Researcher: The target is a probable nicotinate-nucleotide adenylyltransferase from Bacillota: MSPIGIYGGSFDPIHLGHLLLAESAREELSLDQVIFVPALQSPFKGHPPLVTGEEREEMIKLAVEDNKFLTVSGVELKRRPPSYTIDTLQYFNRVSPEQELYLLMGQDSLDDLMDWYKFEEIFLLAKIAVGARPGFPQTLPKALEKYKNLSRESRGIIFFTNPNIDISSSQIRERIRNRNSVRYWLPSRVLSYIEEKKLYL

The starting antibody Fv, numbered sequentially along each chain, is: VH: EVQLQQSGPDLVKPGASVKISCKTSGYTSRGYRMHWVKQSHGKSLEWIGGINTSKGTTSYNQKFKDKATMTVDKSSSTGYMELRSLTSEDSAVYYCTRYEFNLKTGEEFEYWGQGTLVTVSS VL: DIQMTQTTSSLSASLGDRVTITCSASQGISYFVNWYQQKPDGTVKLLIYYAYSKASGVPSRFSGSGSGTDYSLTISNLEPEDIATYYCQQTYSDLLTFGGGTKLEIK

In silico complex, binder last:
């Protein structure tokens, strides 16, 4: 069984916090691949001319191009809204059923997991791997406690060690709007792409 | 480039069996899925079943479960489908396919053999 | 069993036309639709997978669309080599099923 990580998010833009979470999961869980899956942003969410899904996908490609273990899939960008995580997991389960799926996330996403569309069915398709920050308690909502146990053949929730990095896409977007530097917050090729396309201004 | 070469056409008597081969070319160290498809003259394509070569598992269309047996010889890169207890309704062209998913690019690939005509005559 | 229906069995069009071939599933199939081209000599190749994605080497004039139960293949600029029969296939269930096919002829 060749395990792979599925890492969903807006990646608006991708930054070093995302990359470190992905690489930490890859190493600790011995994943053959981590696939970033940028979410489709609905025009209904009301942000004026934001970076397109295609532009976010391109920034991810640039961010991971020199790491053979990290890649990107535009599968959610091809679907009509709403695009749910369960649909993405069904896709990978159908196209590559020999792979064991790990759904990668941070603590914030875990806290909201019970609100996701058909969240219980996610556990039929994938293990959930949560980045745990050193020195912080692992917190698990009560509704998810029955899924915490790990066994050789069961789906569940596991934790892996993730560097404690306080970077968010929102901080990056705000800094760009204020004409502040985001050098070293994200890869240099991503920064060059943002500047060339004049994104987030 | 992956290419699939199927065995030549067969003329067989009712009640007999036939074994169709499908040899894949091109390198792969990873498993793939091989499917078999039937097409009766002038009709649509009909999935018979598939075999996952990495797991060794098979799936059959229930309609063909008692008719077809699929196997793979990994050392020769050849898949086989045996059809037994042949009747005139088994006269068709039979295709093999090889399906792969490229994990790095997200691309799906499906390669088709040239087809094997099986004719069952009384 | 998921039934795939191509109500148009035969279609004639002129070179350069935009042609749309439709396919309906008996239940929602969540974009798990492939489109195949079968040439008159019997050769078959994958054109579109996952409803929208072009297979390797497929010309840009081919595209897929749809959602739920209703899916389409479009050829935006019909060329002579597009004479073929086109099949949809659902890959949603473990039992794969094909549509009845649409034969495309050029006037």
């Amino acid at each position: 069984m060749s395990p792979i990580g599925i890492y969903g998010g807006s990646f608006d833009p991708i930054h070093l916090g995302h990359l470190l979470l992905a690489e930490s999961a890859r190493e600790e869980l011995s994943l053959d691949q981590v696939i970033f899956v940028p979410a489709l942003q609905s025009p209904f969410k009301g942000h004026p001319p934001l970076v397109t899904g295609e532009e976010r996908e391109e920034m991810i490609k640039l961010a991971v191009e020199d790491n053979k273990f990290l890649t990107v899939s535009g599968v959610e960008l091809k679907r009509r809204p709403p695009s749910y995580t369960i649909d993405t997991l069904q896709y990978f389960n159908r196209v590559s059923p020999e792979q064991e799926l790990y759904l990668l996330m941070g603590q914030d996403s875990l806290d909201d997991l019970m609100d996701w569309y058909k969240f219980e069915e996610i556990f039929l398709l994938a293990k959930i791997a949560v980045g745990a920050r050193p020195g912080f308690p692992q917190t698990l909502p009560k509704a998810l406690e029955k899924y915490k146990n790990l066994s050789r053949e069961s789906r569940g929730i596991i934790f892996f060690t993730n560097p404690n990095i306080d970077i968010s896409s929102s901080q990056i977007r705000e800094r760009i709007r204020n004409r502040n530097s985001v050098r070293y917050w994200l890869p240099s090729r991503v920064l060059s792409y943002i500047e060339e396309k004049k994104l987030y201004l | 480039e992956v290419q699939l070469q199927q065995s030549g056409p067969d003329l067989v008597k009712p009640g007999a069996s036939v074994k169709i081969s499908c040899k894949t070319s091109g390198y792969t160290s990873r498993g793939y899925r091989m499917h078999w498809v039937k097409q009766s003259h002038g009709k649509s394509l009909e999935w018979i079943g598939g075999i996952n070569t990495s797991k060794g598992t098979t799936s059959y269309n229930q309609k063909f479960k008692d008719k077809a047996t699929m196997t793979v010889d990994k050392s020769s890169s050849t898949g086989y489908m045996e059809l037994r207890s042949l009747t005139s309704e088994d006269s068709a062209v039979y295709y093999c396919t090889r399906y792969e998913f490229n994990l790095k690019t997200g691309e799906e690939f499906e390669y088709w053999g040239q087809g094997t005509l099986v004719t069952v005559s009384s | 069993d998921i039934q795939m229906t191509q109500t148009t069995s035969s279609l004639s069009a002129s070179l350069g036309d935009r042609v749309t071939i439709t396919c309906s599933a008996s239940q929602g199939i969540s974009y798990f639709v492939n489109w195949y081209q079968q040439k008159p000599d019997g050769t078959v190749k994958l054109l579109i997978y996952y409803a929208y994605s072009k297979a390797s080497g497929v010309p840009s004039r081919f595209s897929g669309s749809g959602s739920g139960t209703d899916y389409s293949l479009t050829i935006s600029n019909l060329e002579p080599e597009d004479i073929a029969t086109y099949y949809c296939q659902q890959t949603y269930s473990d039992l794969l099923t094909f549509g009845g096919g649409t034969k495309l002829e050029i006037k």

Modeller: All structures and effects of swaps here are computed predictions, not measurements.

Researcher: Does light Y50F+S93D enhance affinity over the start?

Modeller: No, predicted affinity is greatly diminished. Light Y50 lies against target V75, R79 and Y91 and hydrogen-bonds to R79, while light S93's backbone bonds to target R94. Losing the tyrosine hydroxyl may matter, but the variant has no reliable pose to inspect.

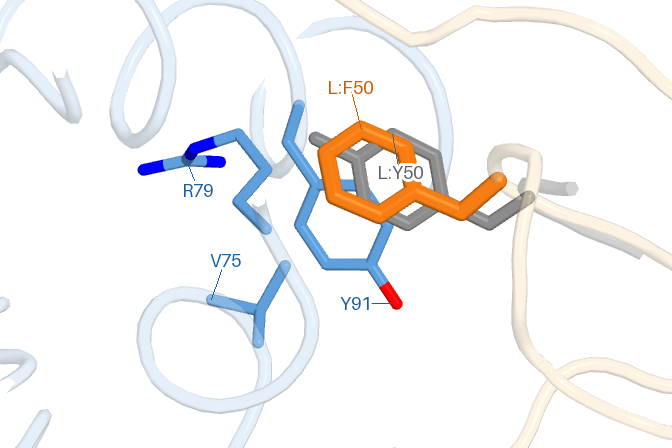
Light Y50F beside target V75, R79 and Y91, with the old side chain gray, the new orange and the target blue. In every panel, a dashed line is a polar contact in that particular model; only those that persist from model to model count as bonds in the text.

Researcher: How does heavy T53V+L103P+K104R stack up against the incumbent?

Modeller: Far behind in predicted binding, with no settled placement. In CDR-H3, L103 nestles against target I4, Q33 and I35, and K104's backbone bonds to target T71. Proline could distort that loop. Heavy T53 has no stable contact to lose.

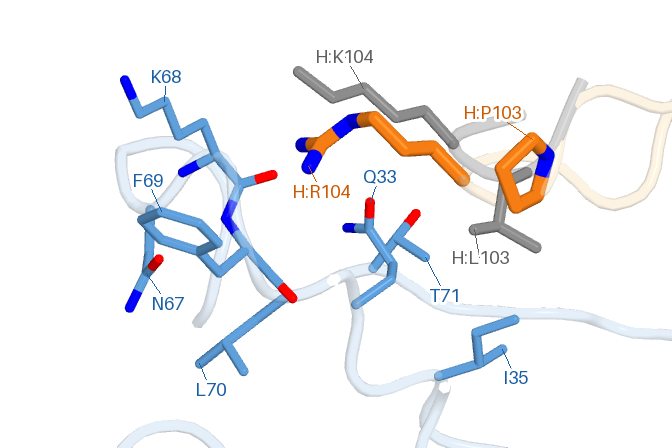
Heavy L103P+K104R overlaid on the incumbent's pose, near target Q33, I35 and T71.

Researcher: Is heavy Y99V + light Y50W a stronger binder or a weaker one?

Modeller: A much weaker one, as modelled, and its pose is uncertain. Valine cannot reproduce heavy Y99's hydrogen bond to the target V95 backbone, and tryptophan may fit poorly into light Y50's niche.

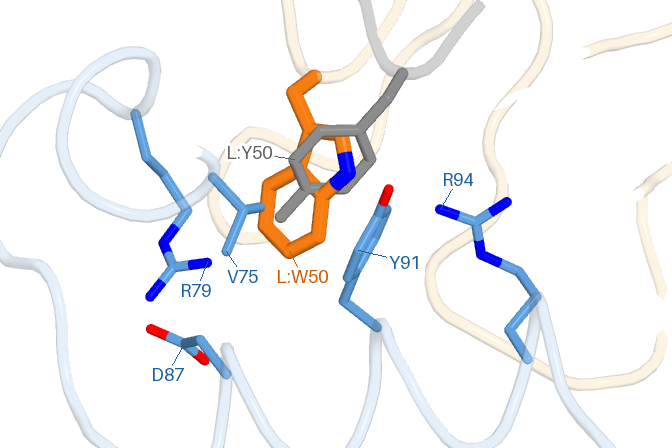
Light Y50W among target V75, R79 and Y91.

Researcher: Would heavy K104R + light Y31F+Y92F be a stronger candidate?

Modeller: Far weaker, the prediction suggests, with no convincing placement. Light Y31 rests on target R79 and bonds to R80's backbone, a bond phenylalanine's side chain cannot make. Light Y92 only grazes target R94. Heavy K104R, shared with an earlier setback, is also suspect.

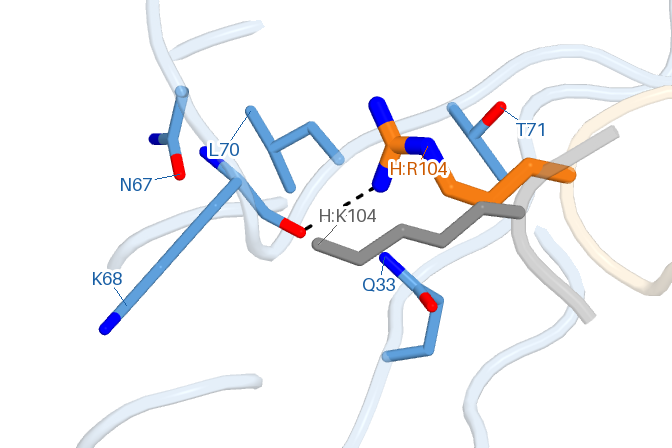
Heavy K104R near target K68 and T71.

Researcher: Is heavy N52R+L103F expected to keep, gain or lose binding?

Modeller: It is expected to lose a great deal. Heavy R52 turns a glancing contact with target E98 into a salt bridge, but heavy F103 gives up target Q33 and I35 for S96 and Q99, retaining I4. Heavy R33, K55 and F101 each lose packing too, so perhaps the bulkier residues displace their neighbours.

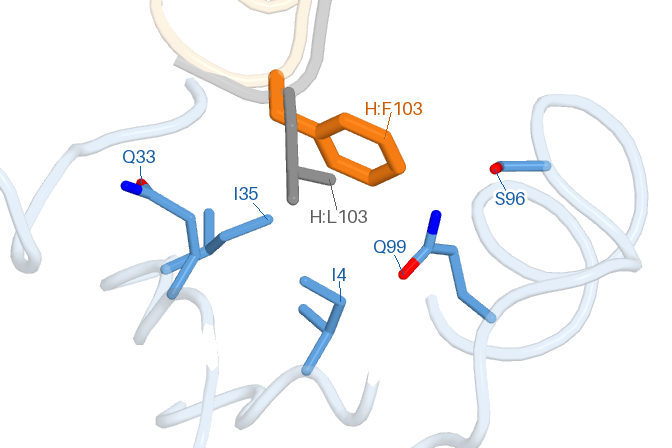
Heavy L103F among target I4, Q33, I35, S96 and Q99.

Researcher: Does heavy Y99I+L103T + light D94E bind more tightly?

Modeller: No, far less tightly by prediction, and without a dependable pose. The swaps remove the tyrosine against target V95, put a smaller, polar residue by target I4 and I35, and lengthen the acid paired with target R94. Any could hurt.

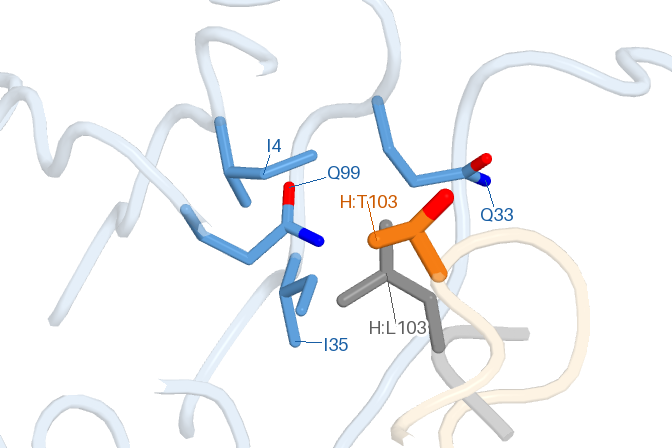
Heavy L103T beside target I4, Q33 and I35.

Researcher: Does heavy S54R + light Y92R enhance affinity?

Modeller: No, computed affinity falls sharply, and no clear pose emerges. The original residues merely brush target E98 and R94, respectively, so lost contacts explain little. Light R92 might repel target R94.

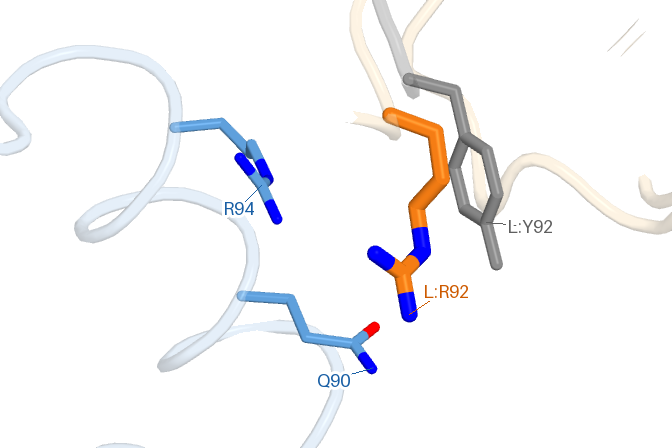
Light Y92R near target Q90 and R94.

Researcher: How does light Y50R+Y52E+D94E compare with the incumbent?

Modeller: Far behind in modelled binding, with its placement unresolved. Arginine replaces an aromatic ring beside positively charged target R79, glutamate removes the ring against target K78, and the salt bridge to target R94 may be disturbed. The start remains the incumbent.

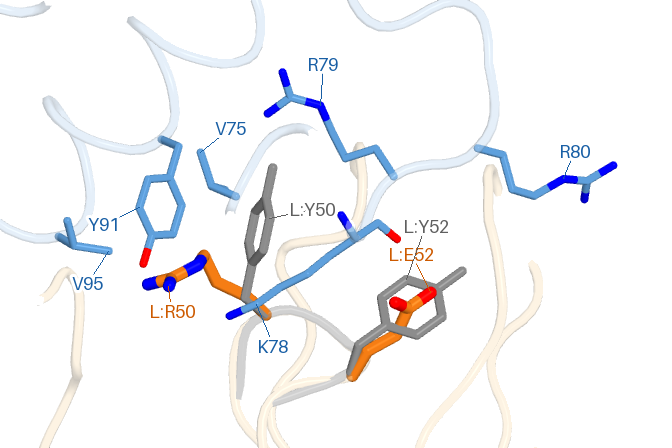
Light Y50R+Y52E overlaid on the incumbent's pose, near target K78, R79 and Y91.

Researcher: Which describes light S30N+Y52F, stronger or weaker?

Modeller: A stronger predicted binder, so both swaps carry forward. In CDR-L1, S30 has no lasting contact, whereas N30's longer amide hydrogen-bonds to D87 and Q90 on a target helix. Light F52 still leans on target K78, suggesting that hydroxyl is dispensable. The new bonds may explain the gain, though this step does not isolate them.

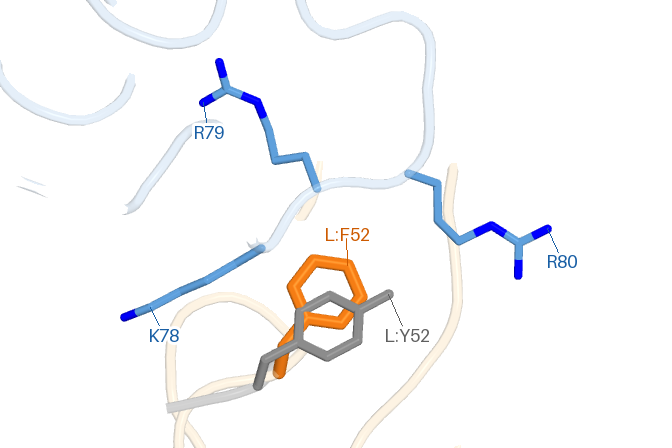
Light Y52F beside target K78, R79 and R80.

Researcher: Would light Y92Q+S93W make a stronger or weaker candidate?

Modeller: Much weaker, according to the prediction. Light position 93 keeps its backbone bond to target R94, and light Q92 adds another, so the contacts do not explain the loss.

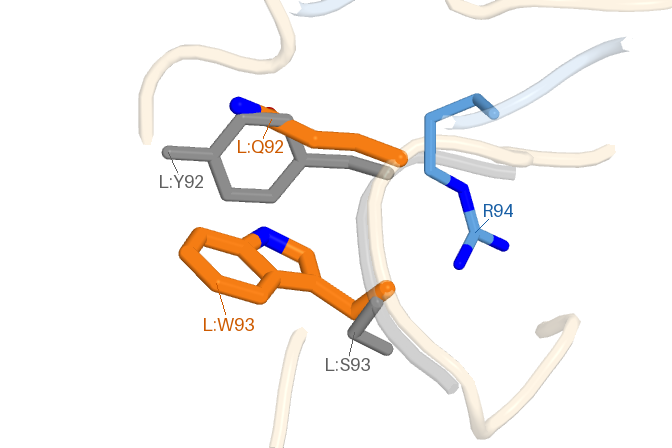
Light Y92Q+S93W beside target R94.

Researcher: Should light T91Y+S93T keep, gain or lose binding?

Modeller: It is predicted to gain, and becomes the incumbent. Both CDR-L3 positions retain their backbone bonds to target R94, while heavy E108 acquires a hydrogen bond to target Y91. The benefit may be indirect, with the new side chains adjusting how the loops sit together.

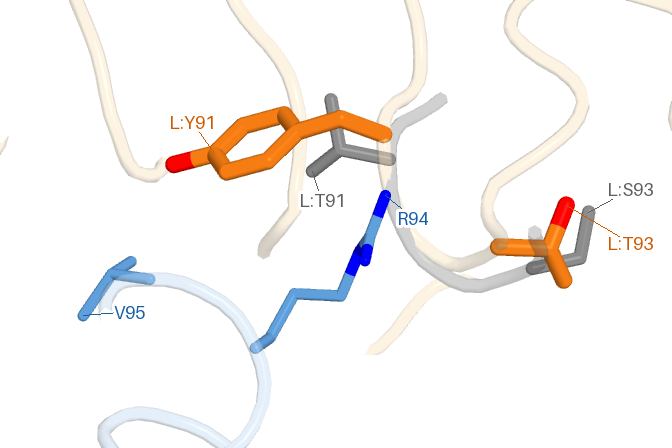
Light T91Y+S93T near target R94 and V95.

Researcher: Does light F32I+Y91Q bind more tightly than that?

Modeller: No, modelled binding is far looser, with no trustworthy pose. Light F32 covers target Q90, Y91 and R94, and light Y91 bonds through its backbone to R94. Removing both rings may leave that helix poorly cradled.

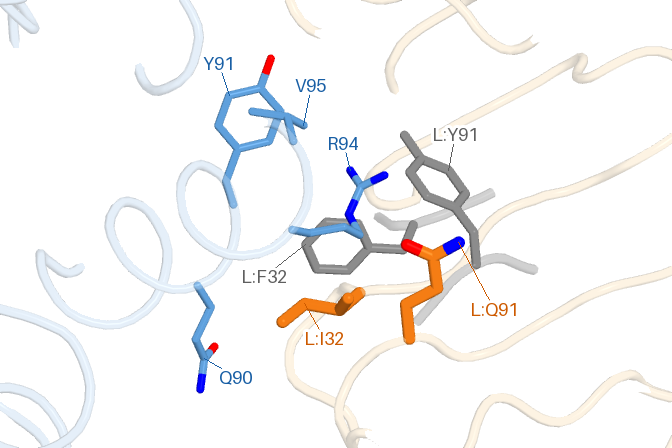
Light F32I+Y91Q beside target Q90, Y91 and R94.

Researcher: Does heavy E108F + light S53W+T93W show enhanced affinity?

Modeller: No, predicted affinity drops steeply. Light W53 trades serine's hydrogen bond to target K78 for packing across G74, V75, K78 and Y91, and light W93 keeps its backbone bond. However, heavy F108 loses the bond to target Y91, and heavy R33 loses its bonds to the target backbone. Extra packing apparently cannot compensate.

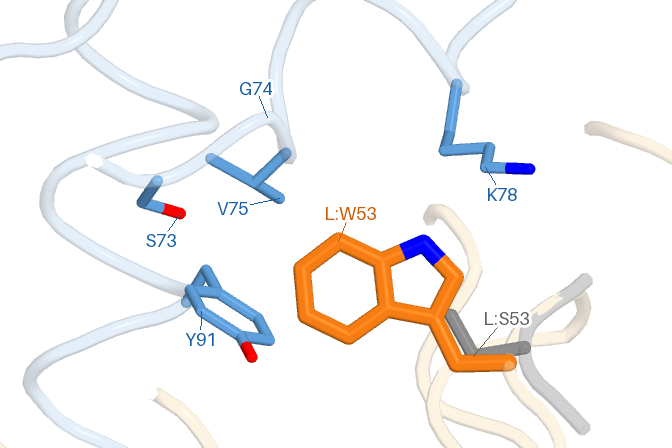
Light S53W beside target G74, V75, K78 and Y91.

Researcher: How does heavy K55T+G106A + light Y92E stack up?

Modeller: Ahead on predicted binding, so all three are kept. Heavy A106's added methyl meets target S73, where glycine only skims target Y91. Heavy E108 gains packing against target Y91 and V95, although heavy F101 leaves Y91 and heavy R33 loses its bond to V95. Heavy T55 makes no steady contact, and light E92 remains peripheral, though its charge may suit target R94. No single swap can take the credit.

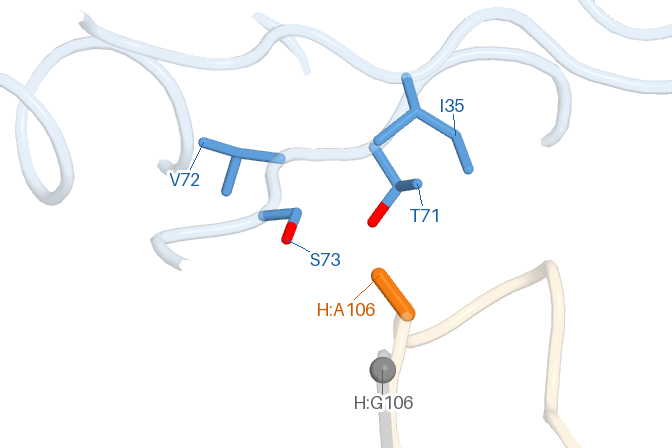
Heavy G106A near target T71, V72 and S73.

Researcher: Is heavy E108V + light T93W a stronger binder or a weaker one?

Modeller: A far weaker one, by prediction. Heavy V108 still touches target V95 but loses the bond and packing with target Y91. Heavy K104 and light Y31 also lose bonds to the target backbone. Light W93 retains its bond, yet its bulk may contribute.

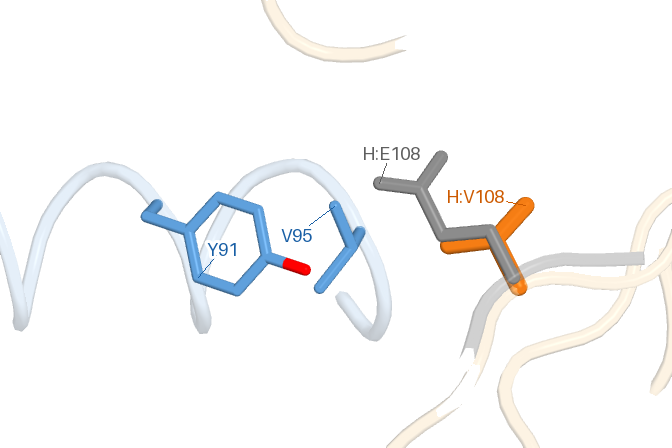
Heavy E108V beside target Y91 and V95.

Researcher: Which design is best overall?

Modeller: The one carrying heavy K55T+G106A and light S30N+Y52F+T91Y+Y92E+S93T. It has a confidently modelled interface and far better predicted binding than the start: VH: EVQLQQSGPDLVKPGASVKISCKTSGYTSRGYRMHWVKQSHGKSLEWIGGINTSTGTTSYNQKFKDKATMTVDKSSSTGYMELRSLTSEDSAVYYCTRYEFNLKTAEEFEYWGQGTLVTVSS VL: DIQMTQTTSSLSASLGDRVTITCSASQGINYFVNWYQQKPDGTVKLLIYYAFSKASGVPSRFSGSGSGTDYSLTISNLEPEDIATYYCQQYETDLLTFGGGTKLEIK

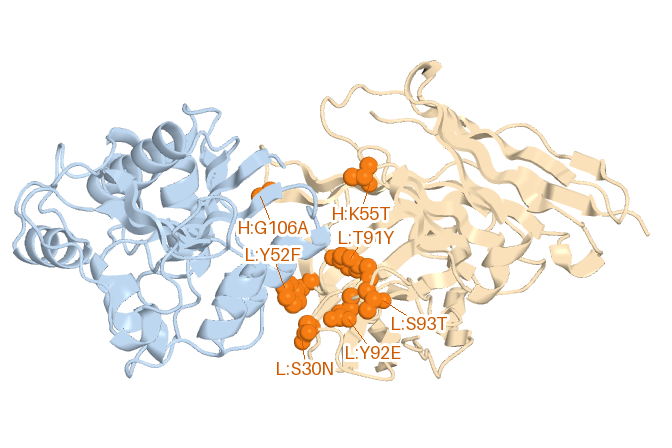
The whole final complex, with the target pale blue, the binder pale orange and the changed side chains as orange spheres.

Researcher: What does this target want from a binder?

Modeller: The predictions favor aromatic rings at light 31, 32, 50 and 52 against target K78, R79, Y91 and R94, with tyrosine at 31 and 50 for hydrogen bonding. Target R94 is held by light D94's acid and the backbones of light Y91 and T93. On the heavy chain, they favor hydrophobic F101 against target F92 and V95, leucine at 103 against target I4, K104 bonding to target K68 and T71, small A106 by target S73, and E108 bonding to target Y91.

They disfavor variants that replace light Y50, heavy L103 or heavy E108, lengthen light D94, or put tryptophan at light 93 or arginine at light 92. Because every step combines swaps, these preferences remain inferences.